# An antibody Fv against a DUF2188 domain-containing protein

Target, a DUF2188 domain-containing protein from Actinomycetes: MAWSWKLEKADGQDAGAAEETFPTRSDAESWLGENWRDLRADGVERVVLLDDGAAVYTMSLDEA

Starting Fv: VH: QVQLQQSGAEVKKPGSSVKVSCKASGGNFSTNAFSWVRQAPGQGLEWMGGIVLIFDTLNYAQKFQGRVTITADESTSTAYMELSSLRSEDTAVYYCAQGRFAGYDFDYWGKGTLVTVSS VL: SYVLTQPPSASGTPGQRVAISCSGSNSNLGGLSVHWYQQLPGAAPKLLIYSNNKRPSGVPDRFSGSNSGTSASLAISRLQSEDEADYYCAAGKTLRTPLVFGGGTKVTVL

Structure prediction before any mutation:
Amino acid sequence: MAWSWKLEKADGQDAGAAEETFPTRSDAESWLGENWRDLRADGVERVVLLDDGAAVYTMSLDEA
Amino acid sequence: QVQLQQSGAEVKKPGSSVKVSCKASGGNFSTNAFSWVRQAPGQGLEWMGGIVLIFDTLNYAQKFQGRVTITADESTSTAYMELSSLRSEDTAVYYCAQGRFAGYDFDYWGKGTLVTVSS
Amino acid sequence: SYVLTQPPSASGTPGQRVAISCSGSNSNLGGLSVHWYQQLPGAAPKLLIYSNNKRPSGVPDRFSGSNSGTSASLAISRLQSEDEADYYCAAGKTLRTPLVFGGGTKVTVL
């Protein structure tokens, strides 16, 4: 089981996936806590958690 | 921007409990990580525990395990910390601090809540 | 249990460089993120350095951080009078593990 993040930039364009994969959901979520600022600096506005490629949820990196 | 408004100062007797609130305005409450950090007079910072709703994550420092309860209410955008069985050494300023996505890089801090425990 | 040790004080004159160490009780500091907080007198702490060596927006580039695996360091170059404060290192990953603060270092500008 491999967890990963799909990255989305402005205008909804798919920016690819983060190269990291994780053995657990908790590991993926912990990685986001460490890296979300770098993703925003690169223009990523939303992230989608993937479980073996299947979308689980989407989160905005922007503050509402 | 994000602001954290904490409840007012409290004076408590030993053996009682205190519940401190931290109301967040701005941001997305469920993705925010809320930690409670205390500071006794003239002393350093001490992490007590934290919560992130979207990751269903709650953790406590071992020192406070069994005495601290941290909760969050998404409908009011408010995090809470309750400390029971108070002793005089629990006299401190209690800060709420916010990172995002379970992080410890706290961008925002409340102004602190002084809790005085005296007999 | 995991302990972070900082010198209790450090001092310098304006324009000089001050470095503050933050030593872990074992070599696992390299597996953690080290953050630094500045606390001005009477104020809440403020994030100064995150993830070992990164500066949040608005923090001057004269503040820098590093993590060698058993020790982390905060350096303040071109020291200014407003840098007189308490400085705390903190180590942890995310809420999966507890956060530990160092004991704090009081920086005095002479």

The site comprises a helical face, running from S26 to D38, and the target's C-terminal strand and tail. Binder residues are marked HC (heavy chain) or LC (light chain), and unmarked residues belong to the target. Numbering is sequential along each chain and follows no antibody scheme. All structures and binding effects described here are computed, not measured.

In the starting design, HC F101 rests against the hydrophobic L32, W36, M59 and L61, while HC I54 and HC F55 also cover M59. HC R100 lies on W36 and hydrogen-bonds to the backbone of S60 and L61. HC D105 and HC D107 form salt bridges with R37. The light chain follows the helical face, pairing LC S33 with E34, LC K54 with D38 and LC R96 with D27. Each variant is built on the running best and compared with it.

## The strand, tail and helical face

HC I54M — predicted call: no real difference. The CDR-H2 isoleucine contacts M59, and the longer methionine also reaches Y57, while LC R96 gains a hydrogen bond to S30. Either hydrophobic side chain appears to suit this strand, and the starting design remains the running best.

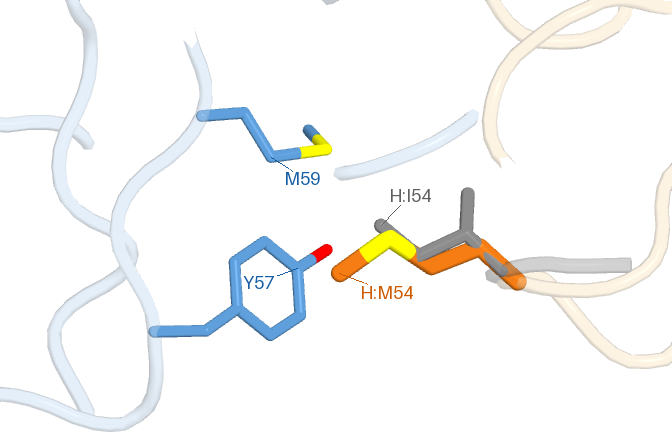
HC I54M beside Y57 and M59, with the old side chain in gray, the new one in orange and target residues in blue. The close-ups each come from a single predicted structure, whose polar contacts are dashed; the text counts only contacts that most of the models share.

The model suggests that HC N28I leaves affinity about where it was. The CDR-H1 asparagine has no steady contact, and isoleucine only grazes D62, E63 and A64, probably burying too little of the tail to matter. The mutation is not retained.

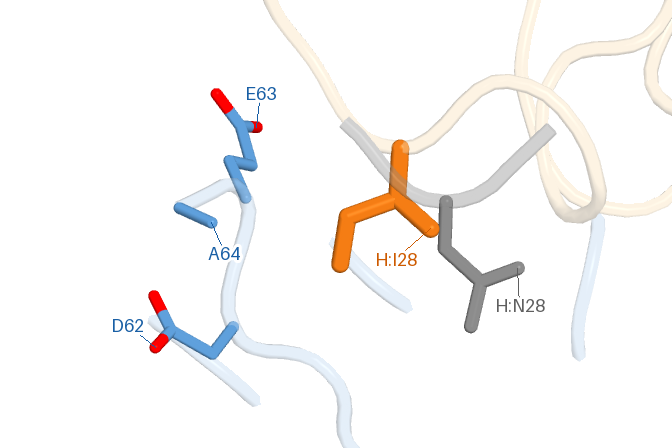
HC N28I with target residues D62, E63 and A64.

Engagement of the target by the HC D105Q/LC K93R variant is predicted to intensify, making it the running best. In CDR-H3, glutamine gives up the salt bridge to R37 but lies against that residue and hydrogen-bonds to it. The CDR-L3 arginine, like the lysine before it, hardly reaches the helix. Nearby, LC T94 gains a hydrogen bond to E34 and LC L95 meets E29, while HC R100 loses its bond to S60. A better fit along the helix may be responsible, but neither mutation can be credited separately.

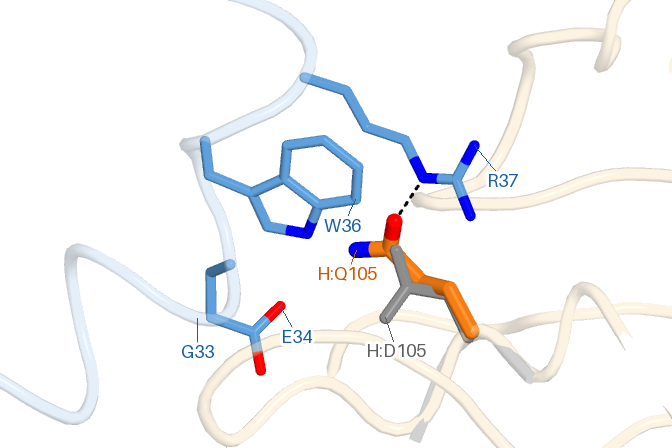
HC D105Q with target residues G33, E34, W36 and R37.

Once HC N28I/LC L95Y is made, the binder is expected to grip the target about as tightly as the running best does. The isoleucine gains contact with A64, whereas the CDR-L3 tyrosine trades leucine's packing against E29 and S30 for glancing contact with these residues and S26. The effects may cancel or may both be small, and neither mutation is kept.

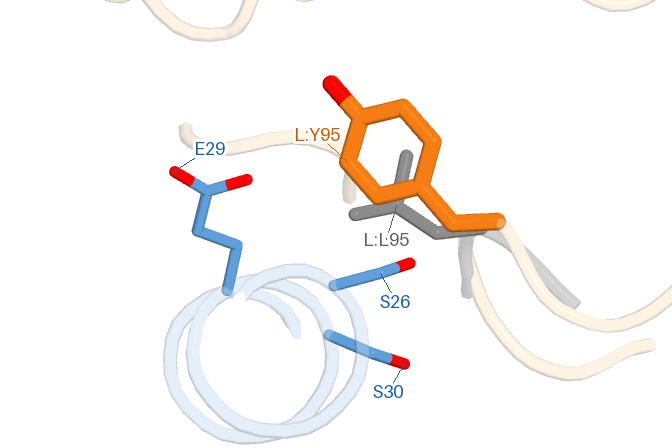
LC L95Y with target residues S26, E29 and S30.

## CDR-H3 and the surrounding loops

Predicted effect on affinity, HC F101T/LC Y50W/LC G92Y: detrimental. Originally HC F101 covers the hydrophobic patch, framework residue LC Y50 lies against R37, and LC G92 brushes E34. The variant cannot be placed reliably, so its contacts are unknown. Small, polar threonine would plausibly leave the patch unfilled, although the two bulkier light-chain residues could also interfere.

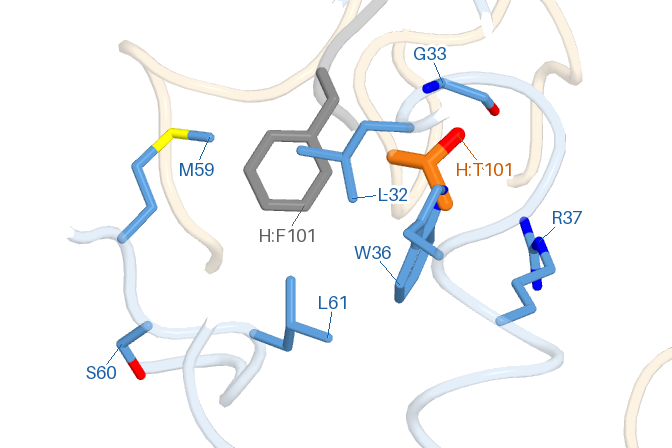
HC F101T, laid onto the earlier design's pose, with target residues including L32, W36, M59 and L61.

Variant HC F55K/LC S33R, modelled against the target, shows a loss in affinity. It removes a ring that contacts E29 and M59 and a CDR-L1 serine that hydrogen-bonds to E34. No dependable binding geometry emerges. Positive charges near these glutamates seem unable to replace the packing, the short polar contact, or both.

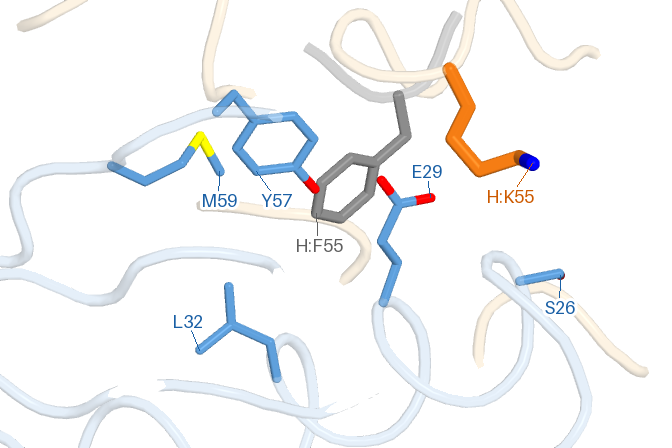
HC F55K with target residues S26, E29, L32, Y57 and M59.

HC A102I/HC D107Y/HC Y108F — predicted call: worse. In the running best, HC A102 has no steady contact, HC D107 pairs with R37 while sitting near the like-charged E63, and HC Y108 skims E63. With all three CDR-H3 residues changed, the placement is uncertain. The lost salt bridge or an altered loop shape could contribute, and the running best stands.

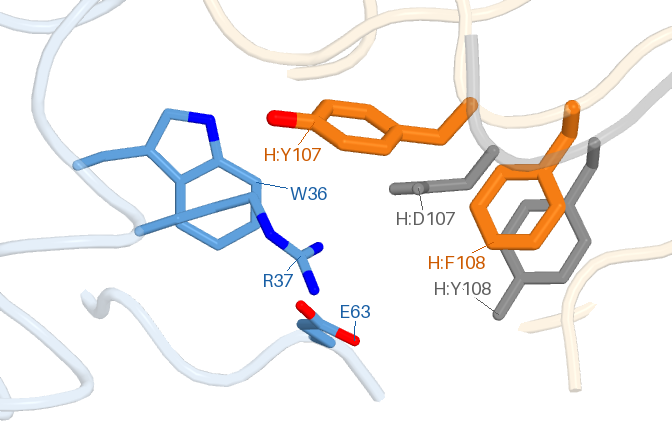
HC D107Y/HC Y108F with target residues W36, R37 and E63.

## CDR-H1 at the tail and the light chain on the helix

The model suggests that HC N28I, now made alone on the HC D105Q/LC K93R background, leaves affinity essentially unchanged. Isoleucine makes only marginal contact with D62 and E63, where asparagine has no steady partner. HC R100 recovers its bond to the S60 backbone without evident benefit, and the variant is set aside.

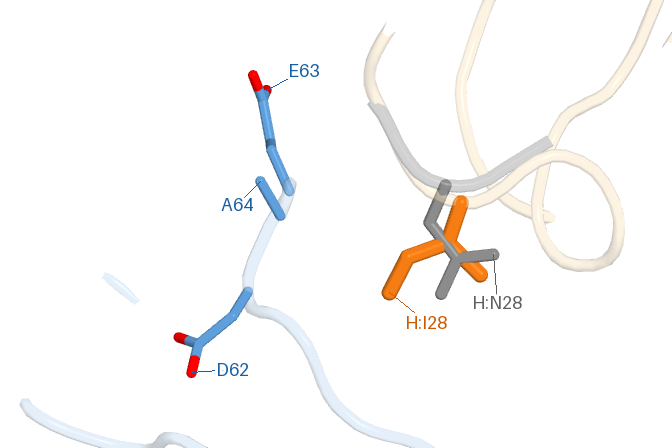
HC N28I beside target residues D62, E63 and A64.

Engagement by the LC Y50Q/LC L95Y variant is computed to strengthen, and both mutations are carried forward. LC Q50 exchanges the ring's contact with R37 for a hydrogen bond to the E34 backbone, and LC Y95 rests on S26 instead of E29 and S30. Elsewhere, HC F55 reaches Y57 and HC N28 forms a backbone-to-backbone bond with E63, while HC Q105 loses its bond to R37. Such scattered changes suggest that the Fv settles differently. Since LC L95Y brings no gain in its earlier pairing, LC Y50Q probably matters, alone or together with it.

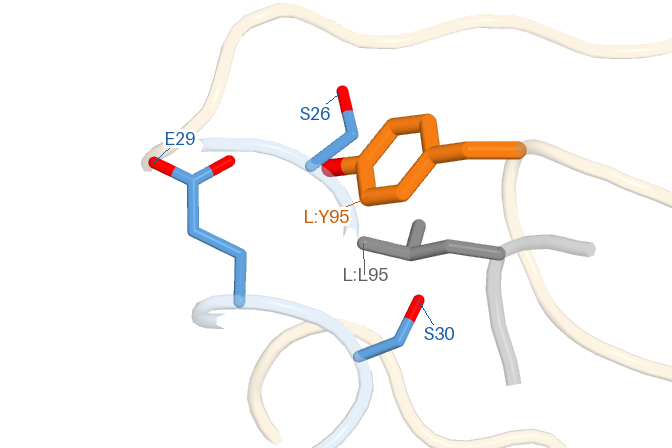
LC L95Y beside target residues S26, E29 and S30.

Once HC N28I is made on this background, the binder is predicted to grip more tightly than the running best does, and the mutation is kept. The backbone bond to E63 gives way to packing against D62, E63 and A64. LC Y95 also gains a hydrogen bond to E29, while HC R100 no longer lies against E63. A previously neutral mutation thus becomes useful, perhaps because CDR-H1 now sits close enough for isoleucine to cover the tail.

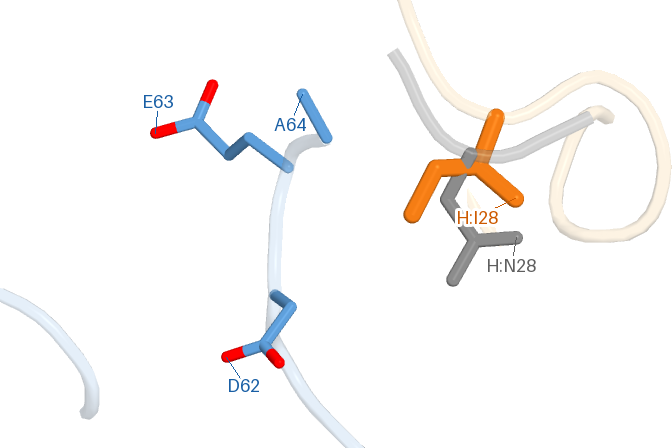
HC N28I and the target's D62, E63 and A64.

Expected effect on affinity, LC Y95I: strongly detrimental. Tyrosine contacts S26, hydrogen-bonds to E29 and bonds through its backbone to S30, whereas isoleucine holds no steady contact. New interactions of LC T94 with S30 and LC R96 with E29 do not compensate. This single mutation suggests that the helix rewards the reach and hydroxyl group of tyrosine over hydrophobicity alone.

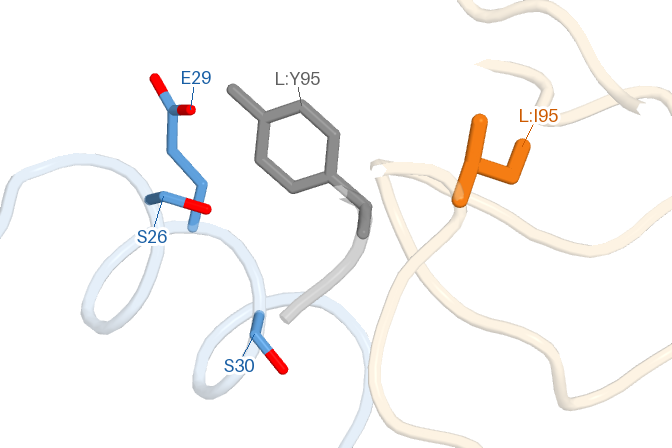
LC Y95I with target residues S26, E29 and S30.

## R37 and its neighbours

Variant HC D107L/LC Q50R shows a large computed loss in affinity. Leucine gives up the salt bridge and scarcely meets R37. Arginine drops the bond to the E34 backbone, instead lying against R37 and pairing with D38, while the hydrogen bond from HC Q105 shifts from the backbone of G33 to that of E34. Removing an acid and adding a base beside the positive R37 may cost more than the new salt bridge returns.

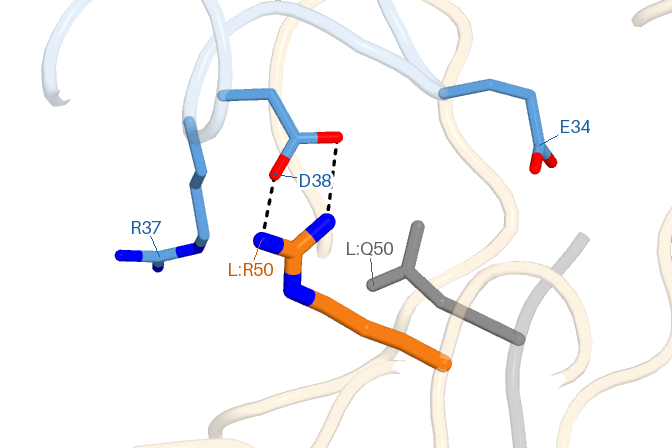
LC Q50R with target residues E34, R37 and D38.

HC G27E/HC D107I/LC Y95M — predicted call: far worse. The complex is too uncertain to supply new contacts, but each mutation carries a plausible cost. Glutamate replaces a CDR-H1 glycine that borders the acidic E63, isoleucine cannot form a salt bridge with R37, and methionine lacks the tyrosine hydroxyl available to E29.

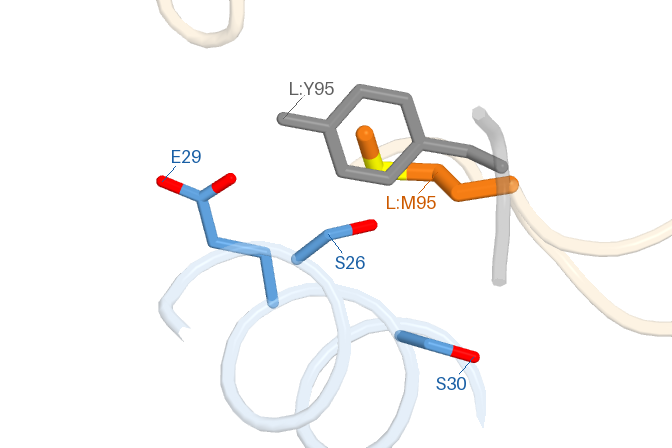
LC Y95M with target residues S26, E29 and S30.

The model suggests that HC G99A/HC D107Y/LC L32Y leaves affinity higher than before, and this variant becomes the running best. HC Y107 replaces the salt bridge with packing against R37, as suits an aromatic ring beside arginine. LC Y95 gains packing against E29 and S30. HC position 99 and LC position 32 have no steady target contact before or after, so any contribution from them is presumably indirect. HC D107Y also occurs in an earlier, poorer variant, and the credit belongs to this combination.

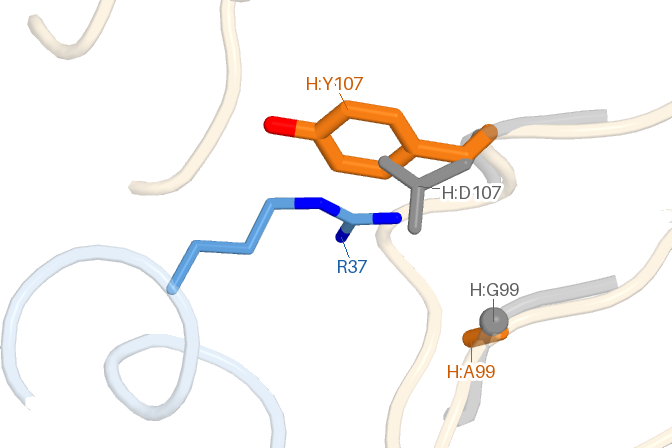
HC D107Y/HC G99A with target residue R37.

## Contacts along the helix and the C-terminal segment

Engagement by the LC S51Y/LC T94N variant is predicted to wane sharply. In CDR-L2, tyrosine leans on E34 where serine hydrogen-bonds to it, and E34 also loses its bond to LC S33 and its packing with HC Q105. In CDR-L3, asparagine only skims the helix where threonine fits against S26 and D27. HC F55 loses Y57 as well. Crowding around E34, looser packing near S26, or both could explain the result.

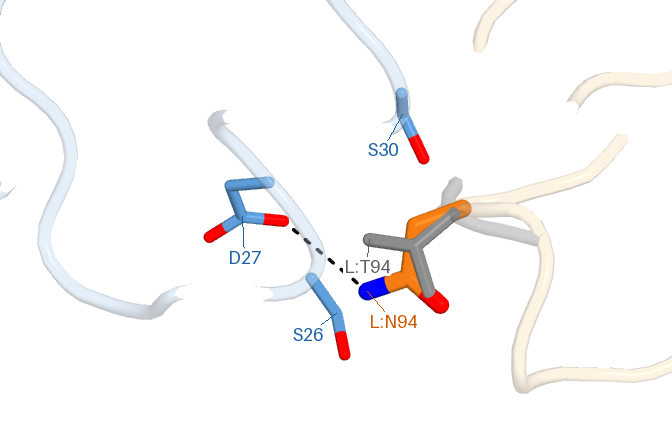
LC T94N with target residues S26, D27 and S30.

Once HC R100Q/LC R93Y is made, the binder is expected to hold the target far more loosely than the running best does. Glutamine stays on W36 but trades arginine's bonds to the L61 and D62 backbone for one to E63. HC I28 loses its packing with E63, and HC F101 its packing with L32. Either residue at LC position 93 merely grazes D27, so the contacts point toward HC R100Q, although no variant isolates it.

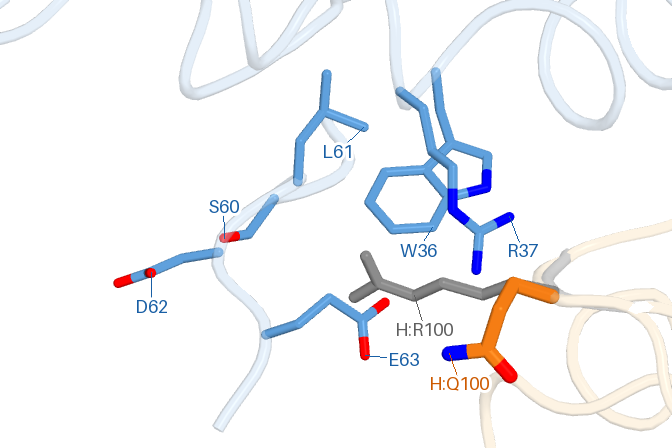
HC R100Q with target residues W36, R37 and S60 to E63.

Modelled effect on affinity, HC I28N/HC Q105D/LC Y95L: severely detrimental. These reversions replace the isoleucine on E63 and A64, the glutamine on G33 and E34, and the tyrosine on S26, E29 and S30. No reliable arrangement is obtained, so the loss cannot be apportioned, although it agrees with the single-mutation results favoring HC I28 and LC Y95.

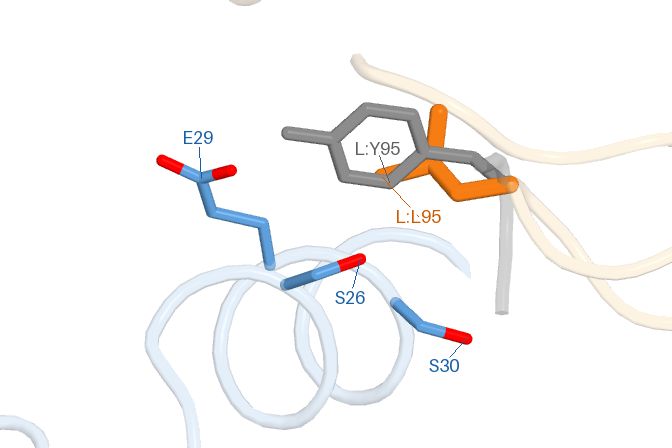
LC Y95L with target residues S26, E29 and S30.

Variant HC F55Y/HC R100H/LC S51H, assessed against the target, shows a large predicted loss in affinity. Its position on the target is unresolved, leaving any explanation tentative. An added hydroxyl may fit poorly where HC F55 meets E29, Y57 and M59. Histidine may be too short to reproduce the bonds from HC R100 to L61 and D62, and too bulky to replace LC S51 at E34.

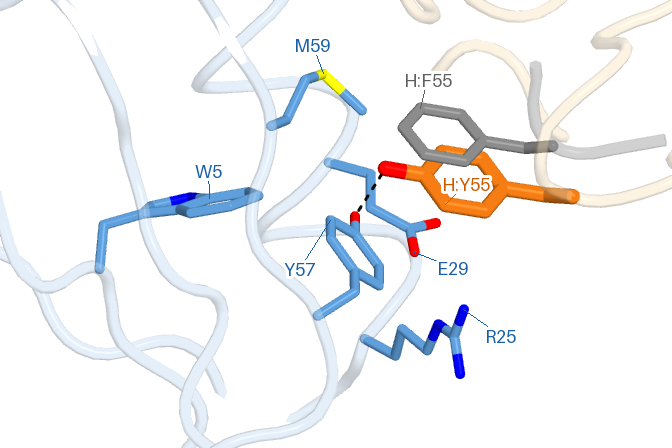
HC F55Y with target residues W5, R25, E29, Y57 and M59.

## The interface as a whole

The overall best design carries HC N28I/G99A/D105Q/D107Y and LC L32Y/Y50Q/K93R/L95Y. It is predicted to bind far better than the starting Fv, and its interface is modelled with confidence.

Best design: VH: QVQLQQSGAEVKKPGSSVKVSCKASGGIFSTNAFSWVRQAPGQGLEWMGGIVLIFDTLNYAQKFQGRVTITADESTSTAYMELSSLRSEDTAVYYCAQARFAGYQFYYWGKGTLVTVSS VL: SYVLTQPPSASGTPGQRVAISCSGSNSNLGGYSVHWYQQLPGAAPKLLIQSNNKRPSGVPDRFSGSNSGTSASLAISRLQSEDEADYYCAAGRTYRTPLVFGGGTKVTVL

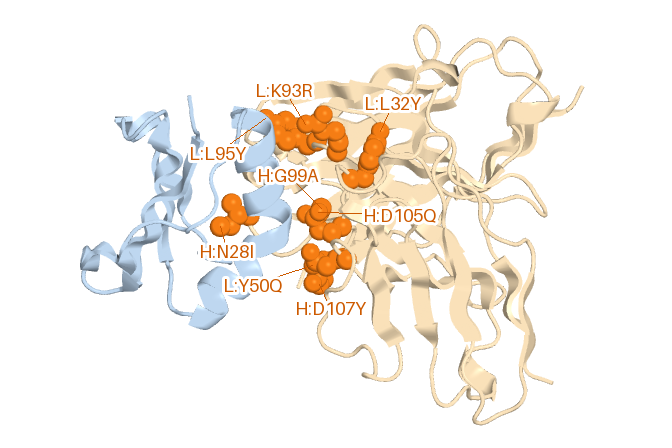
The whole final complex, with the target in pale blue, the binder in pale orange and side chains that differ from the start as orange spheres.

The predictions favor keeping hydrophobic cover over L32, W36, Y57, M59 and L61, supplied by HC F101, HC F55 and HC I54, with methionine tolerated at the last position. At the tail, they favor a long hydrogen-bond donor, HC R100, for the backbone of L61 and D62. A nonpolar HC I28 adds to this, but only once the light chain carries Y50Q/L95Y.

Along the helix, the clearest predicted preference is for LC Y95, which combines packing with a hydrogen bond to E29, flanked by LC T94 on S26 and D27. Evidence from combined mutations favors small hydroxyl side chains, LC S33 and LC S51, around E34, and neutral amides, HC Q105 and LC Q50, at the backbone of G33 and E34. The best design meets R37 with the aromatic HC Y107 and retains the salt bridge from LC K54 to D38.

The predictions argue against replacing LC Y95 with an aliphatic residue. Less certainly, because these mutations come in groups, they disfavor polar replacements for the two phenylalanines, shorter residues at HC position 100, aliphatic residues at HC position 107, bulk around E34 and added positive charge beside R37.